The target is transcription elongation factor GreA from a Thermoleophilia bacterium.

Target sequence: MQNDTLLTPEGLEALRTELEELQSKRPAMAAKIKSARELGDLKENAEYHAAKEEQGFLETRIKVIENQLRTAKVVEVTSSDRVTVGSTVVVREAGGPEETWTVTGTAEADPLENKVSYESPIGSALMDASVGDTVEVQLPRGTMHLELVKID

Starting binder: MSERERELLEKMEENKEKIKKAIPFQAAEIMYSFFEEGREKGLLDLVVEFFEEVLDELAEENPRAYERMLELFIQYAEEALEEEQ

Backbone model:
Amino acid sequence: MQNDTLLTPEGLEALRTELEELQSKRPAMAAKIKSARELGDLKENAEYHAAKEEQGFLETRIKVIENQLRTAKVVEVTSSDRVTVGSTVVVREAGGPEETWTVTGTAEADPLENKVSYESPIGSALMDASVGDTVEVQLPRGTMHLELVKID
Amino acid sequence: MSERERELLEKMEENKEKIKKAIPFQAAEIMYSFFEEGREKGLLDLVVEFFEEVLDELAEENPRAYERMLELFIQYAEEALEEEQ
């Protein structure tokens, strides 16, 4: 369990696809840096320095994904009475409307589509919860309480 | 504007109305996600500016949503700035 990256099968494939896309950008990035170097004095060349910064972010993202794939543990959704990675749940804040969310791996998260990482504030609070629990979500300066209404 | 910048800005702008209608726990998760992406991509200023725009619009359109969104925004923005120190 130490340092595992929990993923659904769909999340694993999404990471592989993203890795391929990023790797495919390496030649264009190298060309961009080469072109910027040919503009002259590198010390004062803003285009060169911007391209090098972009390369740094590209390579960092590649390393993160490679590590996630190396430590991946694919989990299956179960019809359990406790929240796991892959679970779809119904939650609400007291006095508020019900919302349906899916707990995912970090690479799969998209809160705009109601998918939360098991590592996010809400996702981590929901892990291992049972229907009827009120979970405490940690915010930077305080907490929020959600009721787990249903596990689908 | 870099491709990183364009992609993030487009995602945020395309979803602005949904973000403005997010209930508080959705808003917290959305902010967590965008601030994390902003930090990872070196685009925190872009994320901050976007949510300031959202807040300006909410102040006029839905004052209750404004107050709750502002409370979350201050927390996440302060945390992000402290981490850059």

All structures and rankings here come from computation, not measurement.

Problem 1. How does R4->A + L72->F, in binder helices 1 and 4, compare with the start?

Solution. It ranks lower. Binder R4 originally rests against target F57, while binder L72 only grazes target L139. The variant cannot be placed reliably, so its contacts offer no explanation.

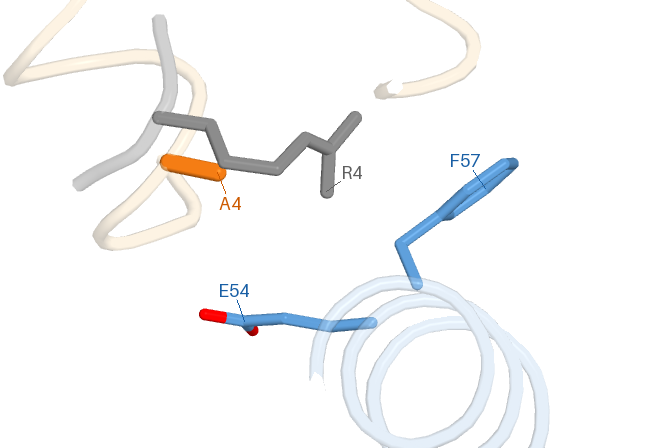
R4->A beside target E54 and F57, with the old side chain gray, the new one orange and target residues blue. Only one of the repeated predictions is pictured each time, with dashes for its possible hydrogen bonds; some don't hold up in repeat predictions, and the text doesn't count them.

Problem 2. What follows from E29->L + Q75->M + Y76->N, in helices 2 and 4?

Solution. Predicted binding is far worse. Binder E29 had hydrogen-bonded to target S120 and the I122 backbone, binder Q75 to the target R141 backbone, and binder Y76 had leaned on target P140. No dependable pose emerges; losing two polar groups and a ring together may be responsible.

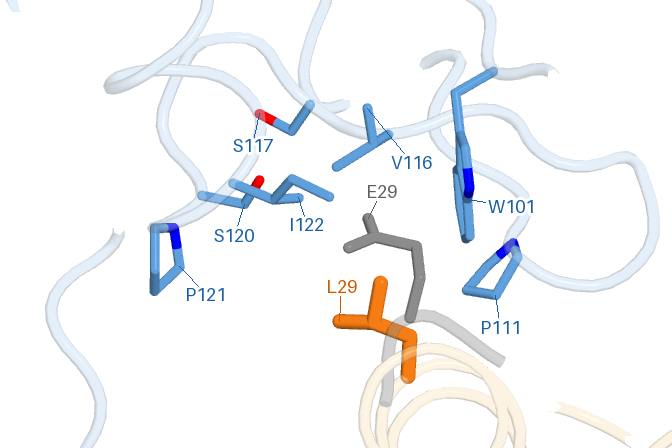
E29->L among target W101, V116, S120 and I122.

Problem 3. Does Q75->N alone make a difference?

Solution. The rank is about level, and the start remains the incumbent. The shorter amide still meets target P140 and R141 and keeps the backbone hydrogen bond.

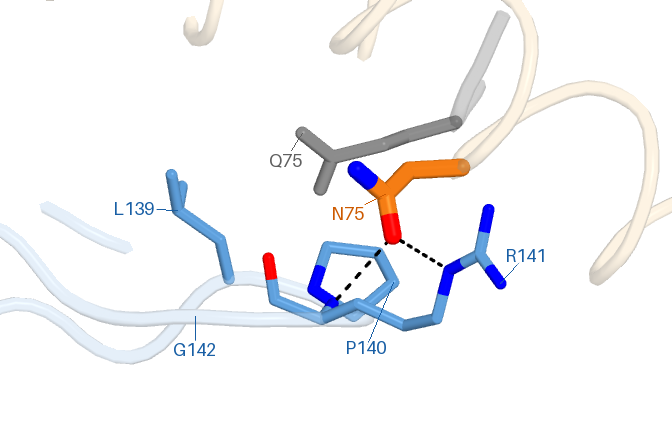
Q75->N beside target P140 and R141.

Problem 4. Where does R4->K + F34->Y + R68->I, spanning three helices, rank?

Solution. Lower than the incumbent. Isoleucine cannot reproduce binder R68's salt bridge to target E93, a plausible cost. However, the variant's placement is uncertain, and no single change can be blamed.

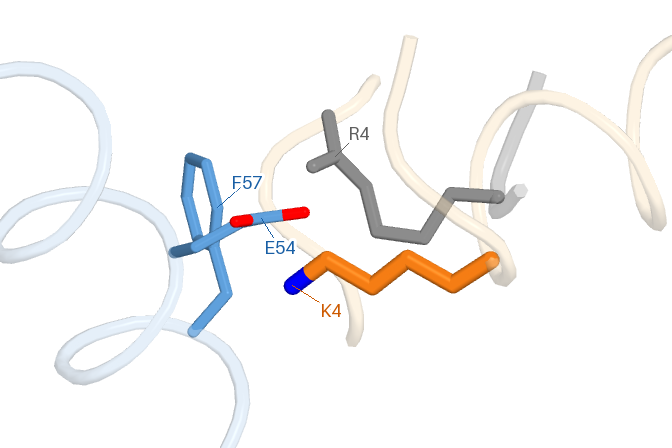
R4->K near target E54 and F57.

Problem 5. How does I23->L + Q75->N + E82->R, in a loop and helix 4, fare?

Solution. It ranks higher and becomes the incumbent. Binder L23 reaches target P97 as well as E99, and binder Q26 gains hydrogen bonds to target E99 and L112. Binder N75 keeps its contacts, while the new arginine sits near the like-charged target R141. Since Q75->N alone was neutral, improved loop packing is a reasonable guess, though this round does not isolate it.

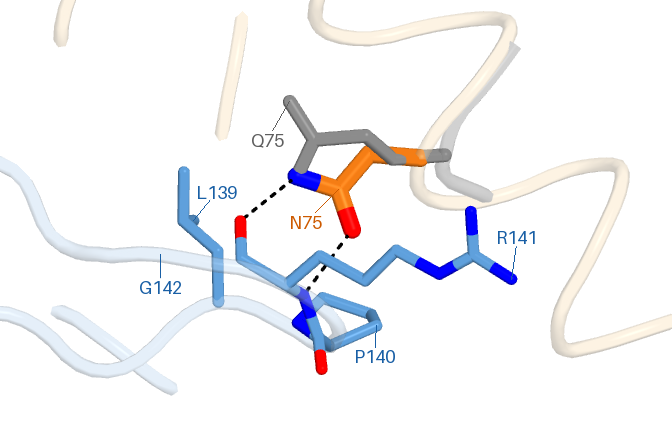
Q75->N alongside target L139, P140 and R141.

Problem 6. What does P24->Y + N75->L, in helices 2 and 4, do?

Solution. The variant is far inferior by the score. The tyrosine adds contacts with target L139, M144 and the R141 backbone, but leucine cannot make the amide's hydrogen bond to that backbone. Binder Q26 also loses bonds to target E99 and P111. The new packing apparently fails to repay these polar losses.

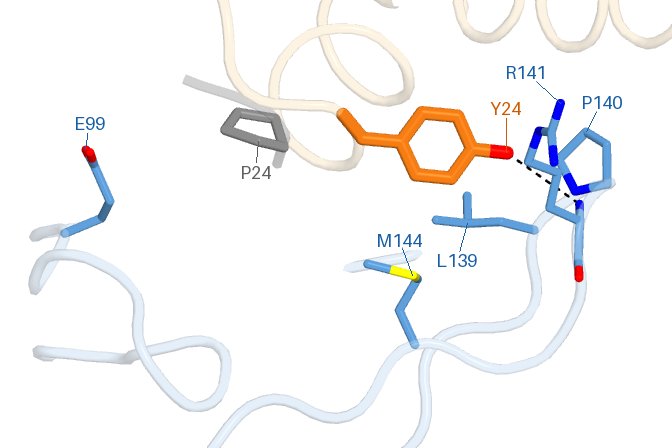
P24->Y near target L139, R141 and M144.

Problem 7. How does R68->M + N75->K, both in helix 4, compare?

Solution. It ranks much lower. Methionine gives up the salt bridge to target E93, and lysine retains target P140 but loses the R141 backbone bond. A new salt bridge from binder E67 to target R141 seems insufficient compensation.

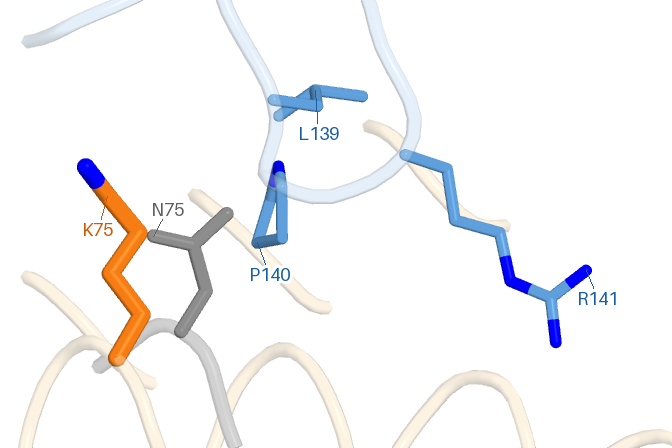
N75->K beside target P140 and R141.

Problem 8. What comes of K18->A + Y32->W + K41->T, in the first two helices?

Solution. The design is predicted to bind worse. Tryptophan covers target S120 and P121 as tyrosine did, and threonine loses only a faint touch on target F57. The likeliest cost is removing binder K18, which lay against target L112, hydrogen-bonded to its backbone and paired with target E113.

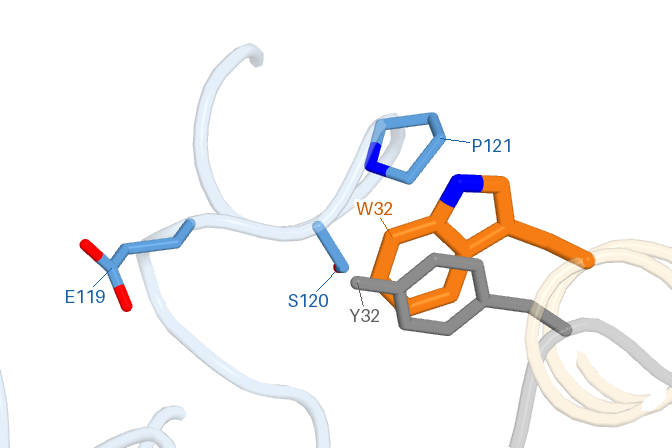
Y32->W against target E119, S120 and P121.

Problem 9. Where does Y76->I + R82->Q, in helix 4, land?

Solution. It falls below the incumbent. Glutamine removes a positive charge near target R141, but isoleucine loses the tyrosine's packing against target L139 and P140. The ring's reach may matter more than relief from repulsion.

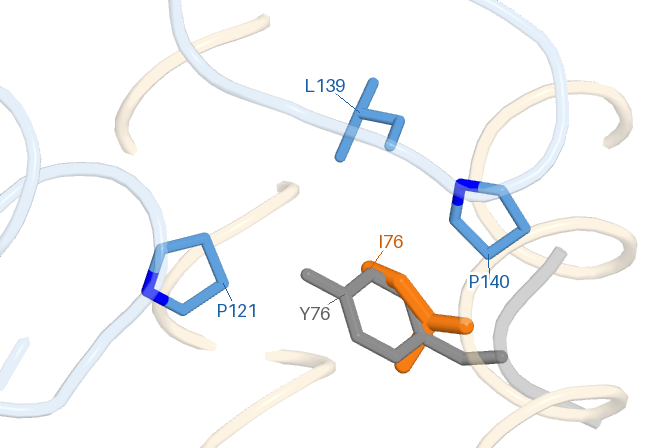
Y76->I near target P121, L139 and P140.

Problem 10. What is the effect of E29->M + N75->Q?

Solution. It is roughly a tie, so the incumbent stays. Glutamine preserves the bond to the target R141 backbone. Methionine loses the hydrogen bonds to target S120 and I122 but nestles among target W101, V116 and I122, suggesting those bonds are dispensable.

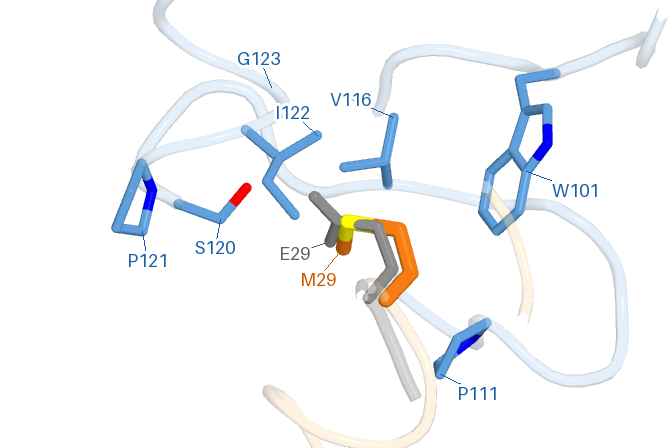
E29->M among target W101, V116, S120 and I122.

Problem 11. Does I74->L, in helix 4, move the ranking?

Solution. Hardly at all, and the change is not kept. Neither side chain consistently reaches the target. Binder R68 loses its salt bridge to target E93, so that pairing may be less important than rounds 4 and 7 implied.

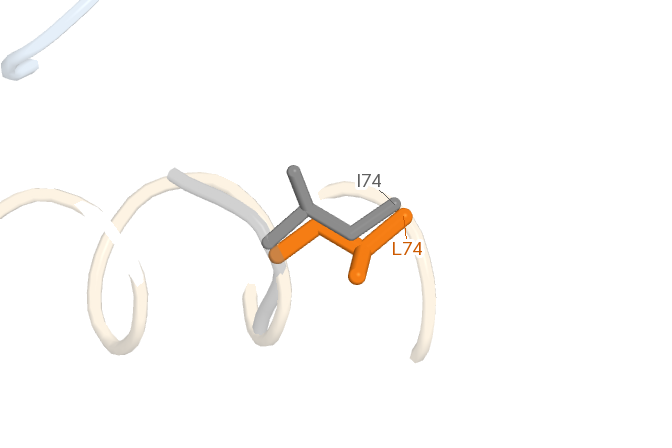
I74->L, with no target residue close enough to draw.

Problem 12. How does R4->N + P24->A, in helices 1 and 2, perform?

Solution. By the score, it is inferior. The short, neutral asparagine loses the salt bridge to target E54 and most contact with target F57. Binder Q26 also loses its backbone bond to target E99, perhaps because proline had steadied the beginning of helix 2.

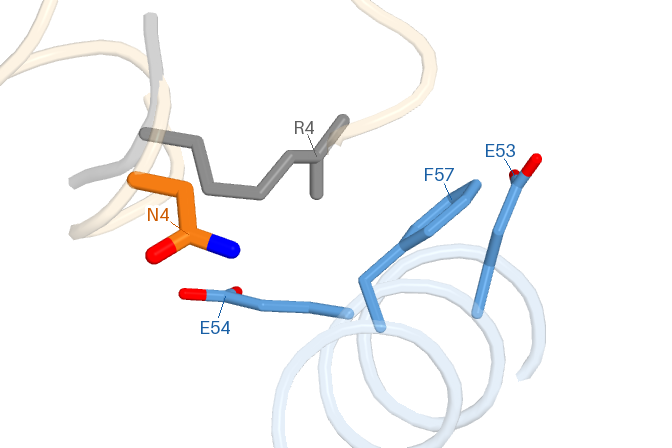
R4->N near target E53, E54 and F57.

Problem 13. What happens with F25->A + E29->D, both in helix 2?

Solution. Predicted binding improves, and both changes carry forward. Alanine sheds most of the ring's contacts, keeping target L146, but its backbone now hydrogen-bonds to target E99. Aspartate lies against target W101 and P111 without glutamate's hydrogen bonds. Binder P24 and A28 newly meet target P97 and M144, respectively, so the smaller pair may let the helix settle better.

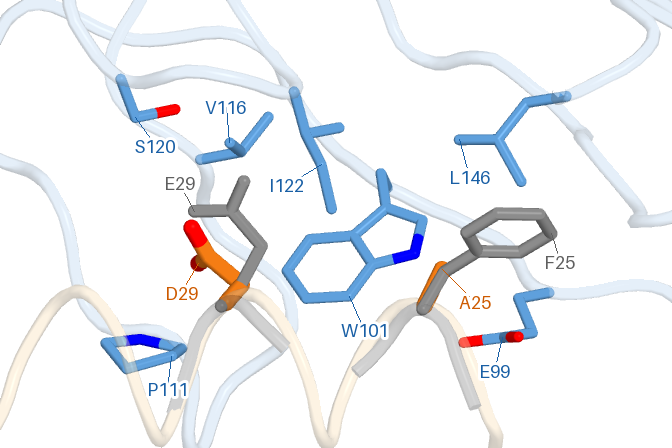
F25->A + E29->D among target E99, W101, P111 and L146.

Problem 14. How does Q26->Y + Y32->F + N75->W, in helices 2 and 4, rank?

Solution. Far lower. The new rings all touch the target, but the binder shifts. Position 26 loses its backbone bond to target E99, position 75 its bond to target R141, and salt bridges to target K25 and E113 disappear. Added bulk may be displacing the binder.

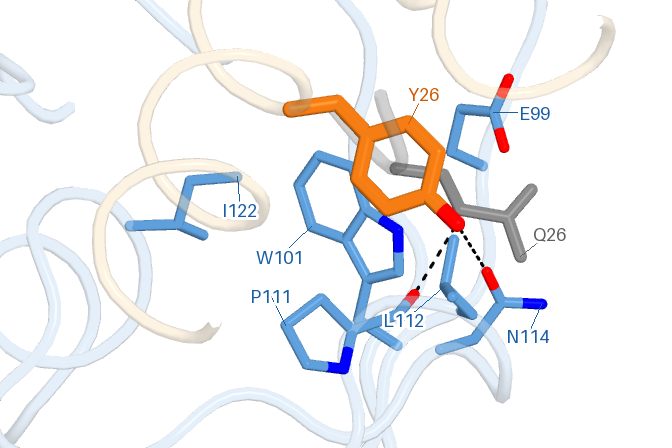
Q26->Y among target E99, W101, P111 and N114.

Problem 15. What does K41->E, in helix 2, do by itself?

Solution. It makes predicted binding much worse. Binder K41 merely brushes target F57, and the variant has no trustworthy pose, so contacts do not explain the drop. One possibility is repulsion from target E53 and E54, which lie near F57.

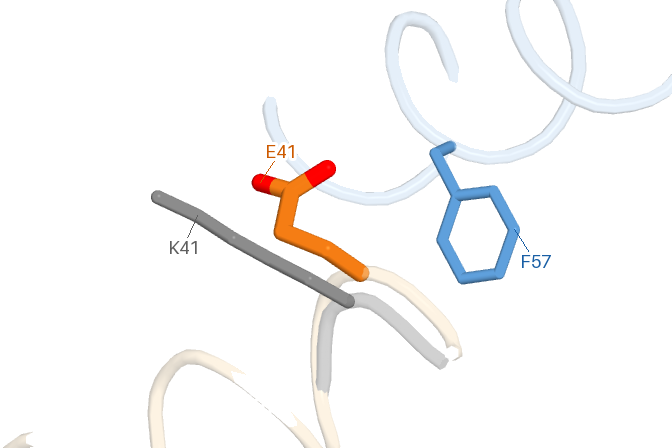
K41->E near target F57, with the variant overlaid on the earlier design's pose.

Problem 16. How does R4->E + L23->G + Y76->M fare?

Solution. It ranks far below the incumbent. Glutamate still touches target F57 but forfeits the salt bridge to target E54. Glycine strips away most loop packing against target P97 and E99, while methionine retains target P140. Charge reversal and a looser loop could both contribute.

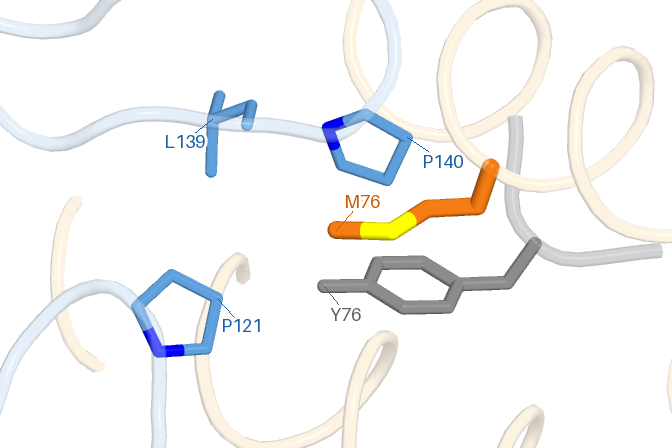
Y76->M near target P121, L139 and P140.

Problem 17. What results from A25->I, in helix 2?

Solution. The variant is superior by the score and replaces the incumbent. Isoleucine keeps the backbone bond to target E99 and the contact with target L146, while adding packing against target V91, R92 and E99. It appears to fill this largely nonpolar site while allowing a backbone bond that phenylalanine lacked.

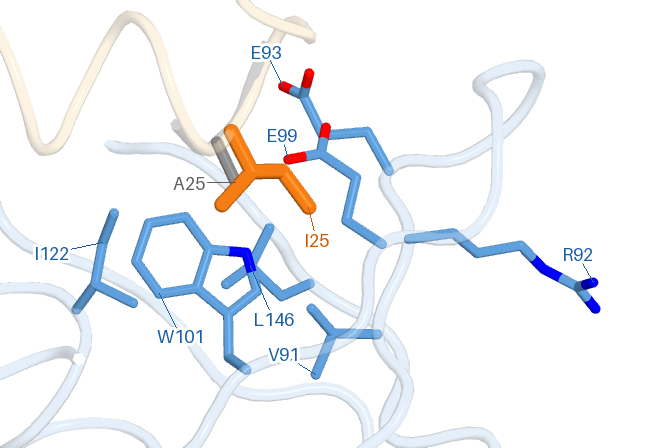
A25->I among target V91, R92, E99 and L146.

The best design overall carries I23->L + F25->I + E29->D + Q75->N + E82->R. It ranks far above the start, with a confidently predicted interface.

Final binder: MSERERELLEKMEENKEKIKKALPIQAADIMYSFFEEGREKGLLDLVVEFFEEVLDELAEENPRAYERMLELFINYAEEALREEQ

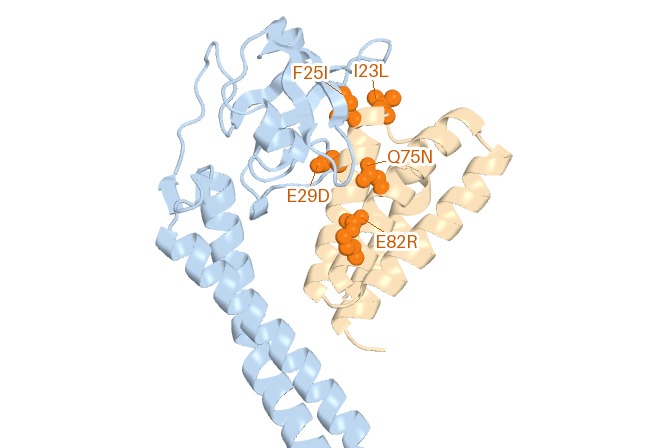
The final complex, with the target pale blue, the binder pale orange and side chains that differ from the start as orange spheres.

The predictions favor a binder whose helix 2 lies against the target's strands and neighboring loops, with backbone bonds from binder positions 25 and 26 to target E99. The clearest side-chain preference is isoleucine over alanine at binder position 25. Grouped changes also support binder L23, P24 and Q26, while position 29 accepts aspartate and seems not to need its original hydrogen bonds.

Around this center, the favored binder has R4 and K18 facing target E54 and E113, an amide at position 75 for the target R141 backbone, and tyrosine at position 76 against target P140. The predictions argue against glutamate at binder position 41. Less directly, because those changes came in groups, they discourage removing the positive charges at binder positions 4 and 18, losing the amide at 75, placing glycine at 23 or putting large rings at 24 and 26.